Mutating a nanobody against a NADAR domain protein

A lone histidine sits in a loop of the target site, close to a proline, a methionine and a leucine. The target is a NADAR domain-containing protein from the Terrabacteria group, and the binder is a nanobody. All structures here, and all verdicts on binding, are computed rather than measured.

Target sequence: MTIYFYQVDQPYGVFSNFSPHPITLDGYRWPTVEHYYQAQKFVGTRDAALVAKIRELPHPMLAAQTGRNPRYQRRPDWEQVKCNVMLKAVQCKFFSHPELAQMLLQTGTAALVENSPIDTYWGCGPNGTGCNHLGQILMQVRQELASCPAHPLLNH

Starting nanobody: EVQLVESGGGLVQAGGSLRLSCAASGFTIRGYLVTWYRQAPGKEREWVAAIDYSDDTFYADSVKGRFTISRDNSKNTVYLQMNSLKPEDTAVYYCNVDLENSHSGDGPYWGQGTQVTVSS

Predicted starting complex, target first:
């Protein structure tokens, strides 16, 4: 069975990085996974001031639009670290929100696919043949949750 | 073909009002965040107001209390009501939608813009 997700307001939309589920990383609270992911592009660069500005944006699409703006230069190692950055943020999201952890576990063994019409790295792309790295990360986190005897957020 | 067409700009005196329209075609705006940006001469394009798929609205601090964004799904159109206009609001105003909820996808769709000029 395959579960497709994409838009936040559609079924399984909470698996999107745009879902409004704050995470705490690097000493700061981030409104969404997307805010964190896009901000990390600029750490240690001439545009490092964008890190805090992106964190303060009121919507994850504004964060994504800022992070994709070609005017700003990404850190030179971005292509090497972006998958680990995404994994760290997605782990934090699902371990920090017990309702989301339960929803992810309830998908059982289903394949999870980001149904992006364009993105072939994170999603399935226009032909369904993309790498689906976000779906792979979600399935990895699902396994980690199933193996955790005590979910950190569940203690509160 | 995805298109966004802005209209409603013009010349207005300080303290006046204008209502901008962003008419969408080639997609249904109901499921997406629609954002108004503006760009004054020699400055970077900046975010002004946004409305998301749940009709939650967001405003930059410089326009809070003066601007109101709304959406009419039956007309596939987003509006920006601009009240108490100031000379610093002078800019080309663009509406924007990003049909890709992706962290690395192609850029958003933009209209051609509509000029707002606020005289003192």
């Amino acid at each position: 069975m395959t579960i497709y997700f994409y838009q936040v307001d559609q079924p399984y939309g909470v698996f999107s990085n745009f879902s409004p589920h704050p995470i705490t990383l690097d000493g700061y609270r981030w409104p969404t996974v997307e805010h964190y992911y896009q901000a990390q592009k600029f750490v240690g660069t001439r545009d490092a001031a964008l890190v805090a500005k992106i964190r303060e944006l009121p919507h994850p699409m504004l964060a994504a639009q800022t992070g994709r703006n070609p005017r700003y230069q990404r850190r030179p190692d971005w292509e090497q670290v972006k998958c680990n950055v995404m994994l760290k943020a997605v782990q934090c999201k699902f371990f920090s929100h017990p309702e989301l952890a339960q929803m992810l576990l309830q998908t059982g063994t289903a394949a999870l696919v980001e149904n992006s019409p364009i993105d072939t790295y994170w999603g399935c792309g226009p032909n369904g043949t993309g790498c689906n790295h976000l779906g792979q990360i979600l399935m990895q986190v699902r396994q980690e949750l199933a193996s955790c005897p005590a979910h950190p957020l569940l203690n509160h | 073909e995805v298109q966004l067409v802005e209209s409603g700009g013009g010349l207005v005196q300080a303290g006046g009002s204008l209502r901008l329209s962003c008419a969408a075609s080639g997609f249904t705006i109901r499921g997406y965040l629609v954002t108004w940006y503006r760009q004054a001469p020699g400055k970077e394009r900046e975010w002004v107001a946004a409305i998301d798929y749940s009709d939650d609205t967001f405003y930059a601090d410089s326009v809070k209390g003066r601007f109101t964004i709304s959406r009419d799904n039956s007309k596939n159109t987003v509006y920006l009501q601009m009240n108490s206009l100031k000379p610093e609001d002078t800019a080309v105003y663009y509406c924007n939608v990003d049909l890709e909820n992706s962290h690395s996808g192609d850029g958003p769709y933009w209209g051609q813009g509509t000029q707002v000029t606020v005289s003192s």

Residues are numbered sequentially along each chain, not by an antibody scheme. Every mutation is in the binder, and each step is compared with the current lead, initially the starting nanobody.

Is leucine 33 to glutamate, in CDR1, expected to enhance or reduce affinity? It is expected to reduce it greatly. Leu33 rests against target His59 and Met61, whereas the variant cannot be placed reliably. A charge probably suits this largely nonpolar patch poorly.

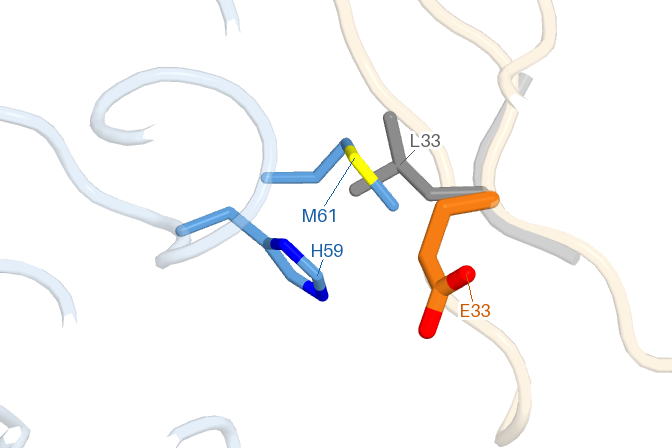
Leucine 33 to glutamate, overlaid on the earlier pose, with the old side chain gray, the new one orange, and target His59 and Met61 blue. Each close-up shows one of several predicted models, with close polar atoms joined by dashes; the text counts only contacts that most of the models share.

Would I regret ordering histidine 103 to arginine, in CDR3? Probably, since predicted binding gets worse. His103 hydrogen-bonds to target Asn17 and Glu34, makes a backbone hydrogen bond with Gln38 and touches Trp122. The variant has no dependable pose, so a poor fit for the long, charged arginine is only an inference.

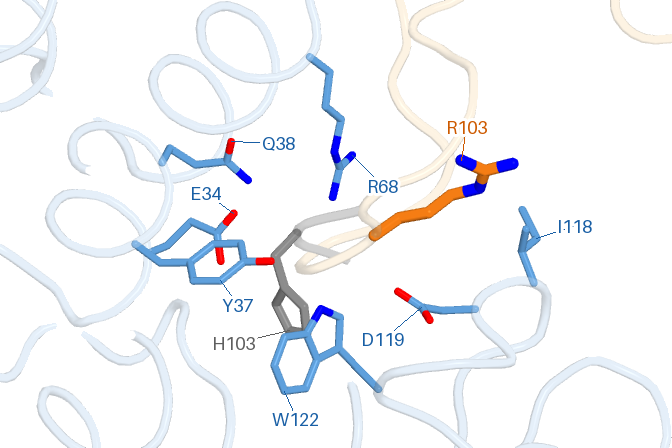
Histidine 103 to arginine, with target Glu34, Gln38 and Trp122.

Which way does tyrosine 53 to tryptophan, in CDR2, shift affinity? Upward, by prediction, and this becomes the current lead. Tyr53 only grazes target Val8 and Asp9, while Trp53 lies against Asp9 and His59, and binder Asp52 gains a hydrogen bond to that histidine. The larger ring seems to bridge a gap.

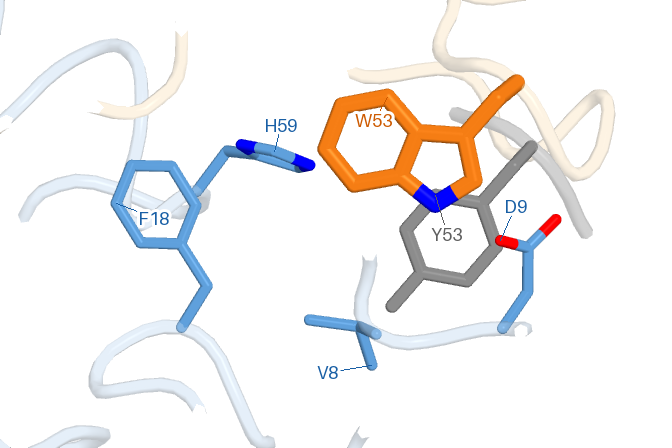
Tyrosine 53 to tryptophan, with target Val8, Asp9, Phe18 and His59.

Would glutamate 100 to aspartate plus histidine 103 to serine improve our hit? Yes, binding is predicted to improve, and both CDR3 mutations are kept. Asp100 stays against target Ile118 and adds a backbone hydrogen bond with Arg68, though it nears the like-charged Asp119. Ser103 preserves the bonds to target Asn17, Glu34 and Gln38 with less packing. This step cannot credit either mutation alone.

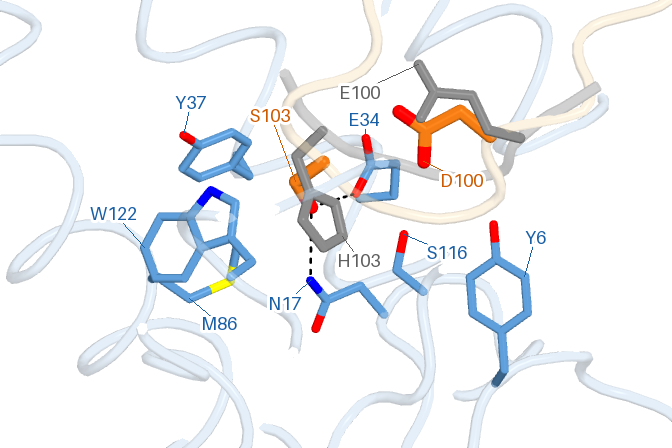
Glutamate 100 to aspartate and histidine 103 to serine, with target Tyr6, Asn17, Glu34 and Trp122.

Does leucine 33 to phenylalanine give a tighter or a looser binder? A tighter one, as modelled, and it takes over as the current lead. Both side chains touch target His59, Met61 and Leu62, but the flat ring may cover them better. Binder Trp53 also reaches target Phe18, while CDR3 exchanges some contacts.

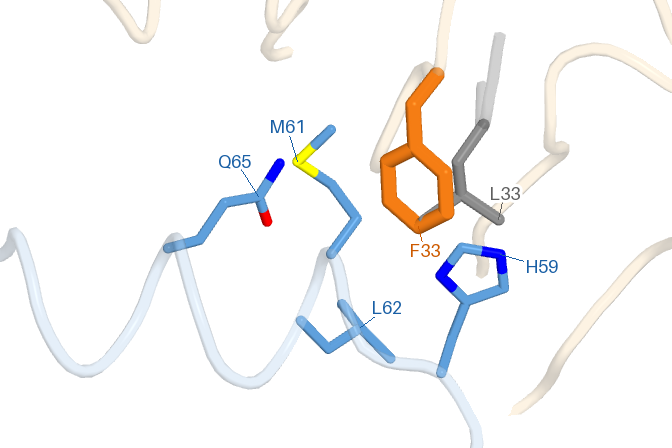
Leucine 33 to phenylalanine, with target His59, Met61 and Leu62.

Should phenylalanine 33 to tryptophan enhance or reduce affinity? A large reduction is expected, so Phe33 stays. Trp33 meets the same target residues, but binder Asp52 loses its hold on target His59, and binder Phe58 leaves target Pro58. The extra bulk probably displaces its neighbours.

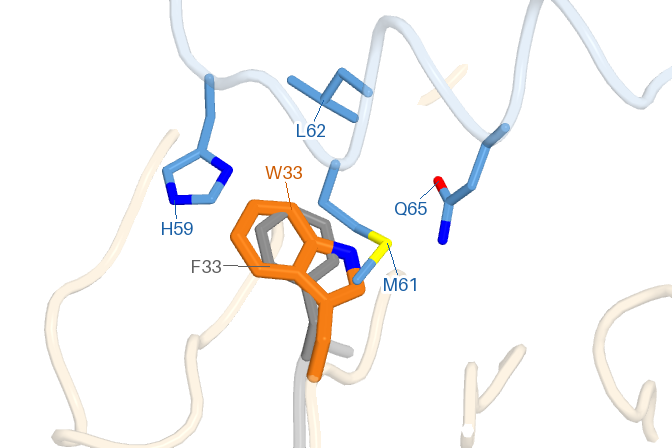
Phenylalanine 33 to tryptophan, with target His59, Met61 and Leu62.

Is serine 102 to threonine, in CDR3, an order I would regret? Not really, as predicted binding is about the same. Thr102 keeps the contact with target Tyr6, adds Glu114 and Asp119, and makes a backbone hydrogen bond with Arg68. The added contacts bring no evident benefit, and Ser102 stays.

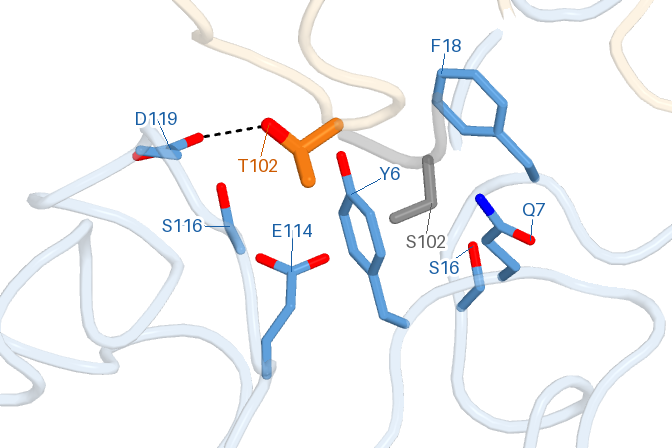
Serine 102 to threonine, with target Tyr6, Glu114 and Asp119.

In which direction does serine 103 to histidine move affinity? Neither, by prediction, so serine remains. In the current lead's model, Ser103 has shifted to bond with target Glu114 and, through a backbone contact, Arg68. His103 instead leans on target Tyr37 and Trp122. The tie hints that serine alone does not explain the earlier double mutation's gain.

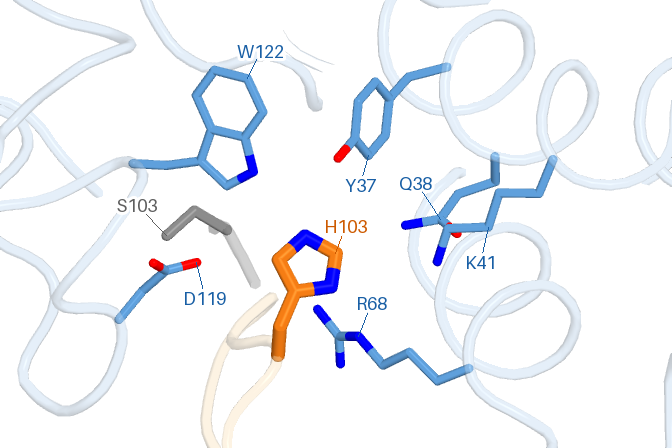
Serine 103 to histidine, with the old binder overlaid on the new pose near target Tyr37 and Trp122.

Would swapping in phenylalanine 33 to glutamate improve our hit? No, it is a severe predicted setback. The ring's packing against target His59, Met61 and Leu62 gives way to an uncertain pose, again suggesting that this position needs a hydrophobic side chain.

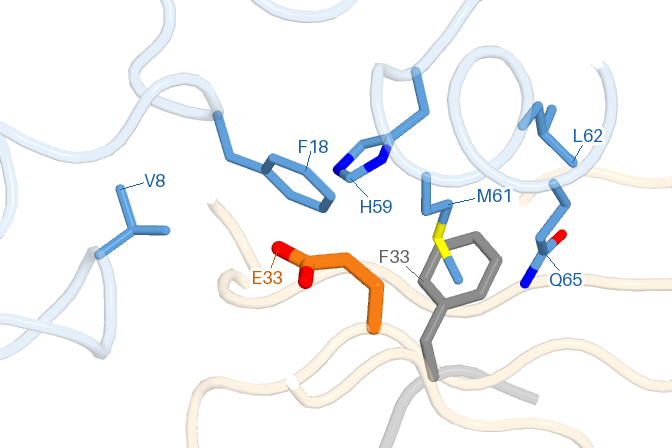
Phenylalanine 33 to glutamate, with target His59, Met61 and Leu62.

Is binding tighter or looser with asparagine 101 to glutamine plus serine 103 to leucine? Neither, as computed, and the pair is set aside. Gln101 retains the backbone hydrogen bond with target Tyr6 and reaches Gln7. Leu103 replaces polar bonds with packing against target Met86 and Trp122, possibly an even trade.

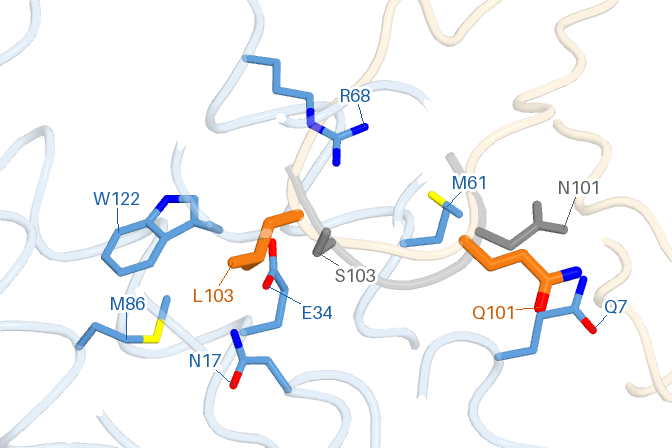
Asparagine 101 to glutamine and serine 103 to leucine, with target Gln7, Met86 and Trp122.

Is aspartate 98 to tryptophan, in CDR3, affinity-enhancing or affinity-reducing? It is expected to be neither, and Asp98 stays. The aspartate touches target Met61 and forms a salt bridge with Arg68. Trp98 spreads across both and Gln65, perhaps offsetting the loss of that bridge and of the backbone bond between binder Asn101 and target Tyr6.

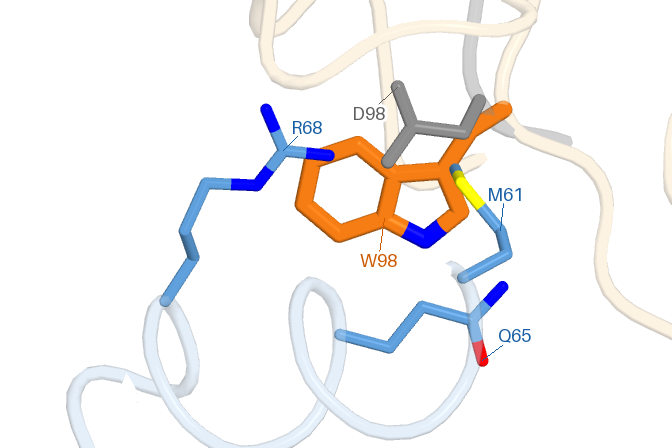
Aspartate 98 to tryptophan, with target Met61, Gln65 and Arg68.

Would I regret ordering aspartate 52 to serine, in CDR2? Not really, since modelled binding holds level, though the current lead stands. Asp52 presses against target His59 and hydrogen-bonds to it, while serine scarcely reaches it. That bond appears dispensable.

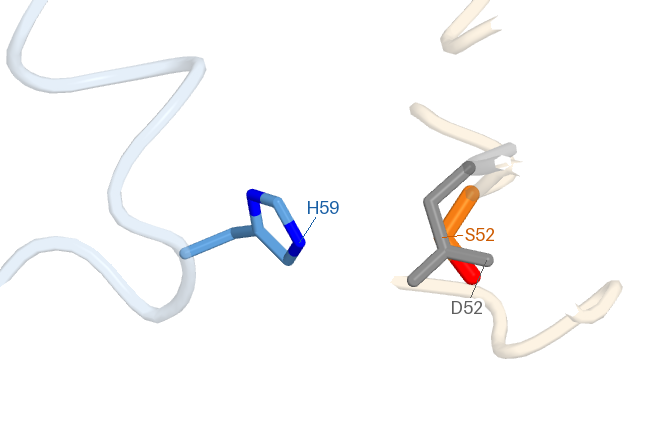
Aspartate 52 to serine, with target His59.

Which way does aspartate 52 to leucine shift affinity? Sharply downward, by prediction. Leu52 touches target His59 without a hydrogen bond, and binder Trp53 loses target Phe18 and His59. Since serine gives up the same bond harmlessly, the likelier cause is a bulky, nonpolar side chain disturbing Trp53.

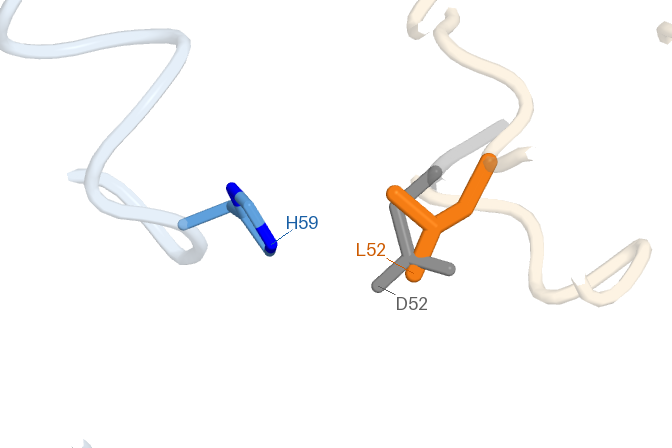
Aspartate 52 to leucine, with target His59.

Would aspartate 98 to glycine plus serine 103 to tyrosine improve our hit? No, it is predicted to be a lateral change and is not kept. Gly98 gives up target Met61 and Arg68, Tyr103 trades its predecessor's hydrogen bonds for contact with target Asp119, and binder Asn101 gains target Phe18. The contacts do not clearly explain why the losses cost so little.

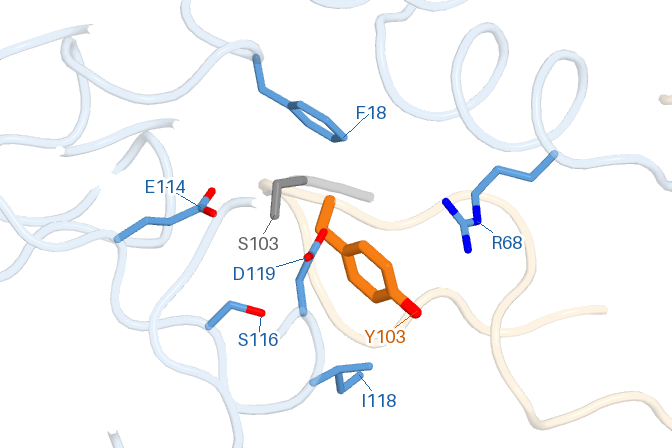
Serine 103 to tyrosine, with target Arg68, Glu114 and Asp119.

Does aspartate 98 to alanine bind more tightly or more loosely? Neither, as its computed affinity roughly matches the current lead, which stays. Ala98 still touches target Met61 but cannot pair with Arg68, suggesting that the salt bridge contributes little overall.

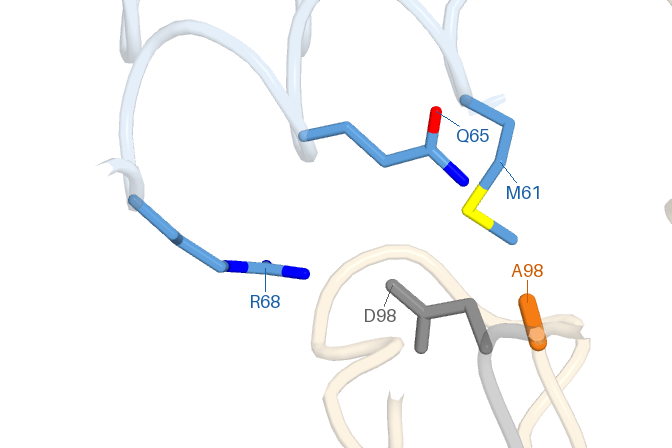
Aspartate 98 to alanine, with target Met61, Gln65 and Arg68.

Is proline 108 to tyrosine, in CDR3, expected to enhance or reduce affinity? It is expected to enhance it greatly, and becomes the current lead. Pro108 makes no lasting contact, whereas Tyr108 lies against target Arg68, and aromatic rings pair well with arginine's flat, positive end. Binder Asn96 also gains a hydrogen bond to that arginine, and binder Asn101 settles against target Tyr6 and Met61. Removing proline may help the loop adjust.

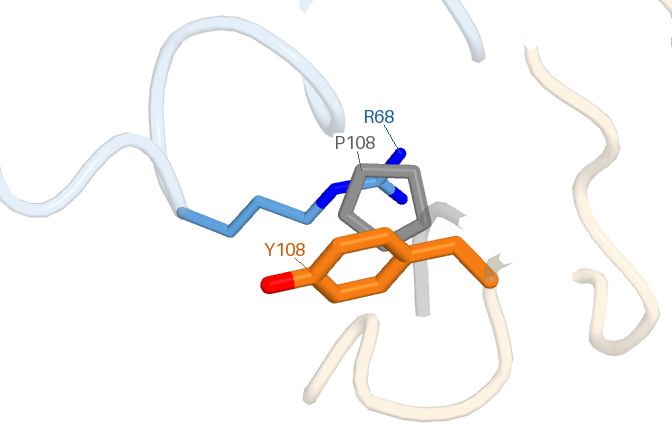
Proline 108 to tyrosine, with target Arg68.

Is tyrosine 108 to isoleucine something I would regret ordering? Probably, because predicted binding weakens, so Tyr108 stays. Ile108 touches target Gln65 instead of Arg68. Binder Asn96 loses its bond to that arginine, and binder Thr35 and Tyr37 each lose a contact with target Gln65. Hydrophobicity alone seems unable to replace the ring.

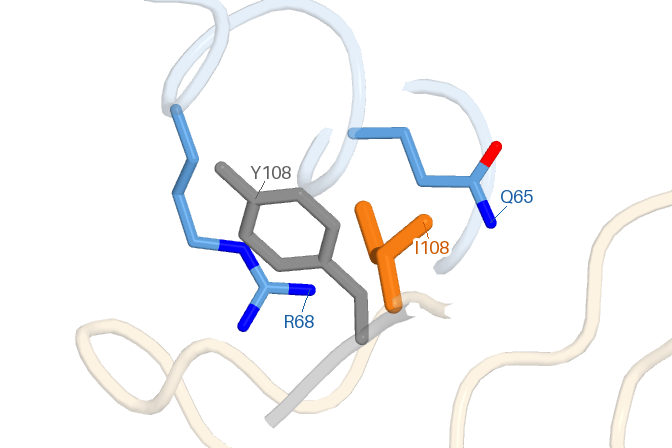
Tyrosine 108 to isoleucine, with target Gln65 and Arg68.

In which direction does serine 103 to threonine move affinity? Neither, by prediction, and serine is retained. In the current lead, Ser103 again hydrogen-bonds to target Asn17 and Glu34. Threonine keeps those bonds and reaches target Met86, but the backbone bond with Gln38 goes, as does a bond between binder Ser104 and target Asp119. The changes may cancel.

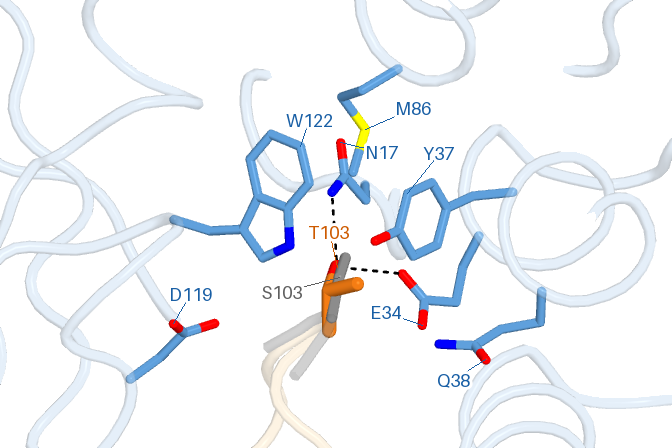
Serine 103 to threonine, with target Asn17, Glu34, Met86 and Trp122.

The best design overall carries leucine 33 to phenylalanine, tyrosine 53 to tryptophan, glutamate 100 to aspartate, histidine 103 to serine and proline 108 to tyrosine. It is predicted to bind far better than the start, with a confidently modelled interface.

Final nanobody: EVQLVESGGGLVQAGGSLRLSCAASGFTIRGYFVTWYRQAPGKEREWVAAIDWSDDTFYADSVKGRFTISRDNSKNTVYLQMNSLKPEDTAVYYCNVDLDNSSSGDGYYWGQGTQVTVSS

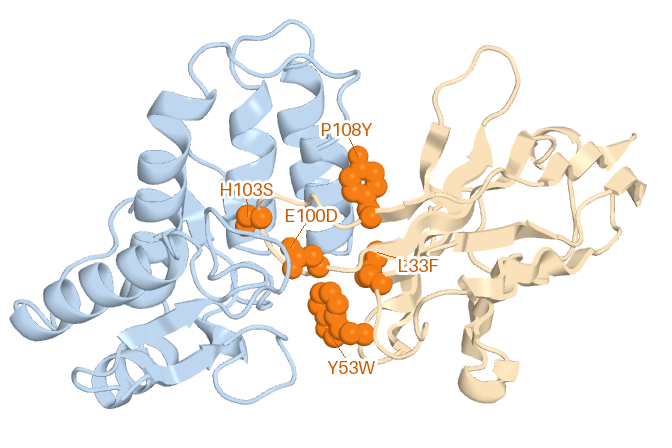
The whole final complex, with the target pale blue, the binder pale orange and the mutated side chains as orange spheres.

The predictions favor well-fitted aromatic rings at three binder positions: phenylalanine at 33 against target His59, Met61 and Leu62, tryptophan at 53 against target Val8, Phe18 and His59, and tyrosine at 108 against target Arg68. Around them, binder Trp47 and Phe58 cover target Pro58, and binder Thr35 and Tyr37 hydrogen-bond to target Gln65, although no step tests these.

Binder position 52 does best with a small polar residue, while 98 tolerates very different side chains. Aspartate at 100 with serine at 103 is favored as a pair, though 103 accepts several uncharged alternatives. The predictions argue against glutamate or tryptophan at 33, leucine at 52, arginine at 103, and giving up the ring at 108.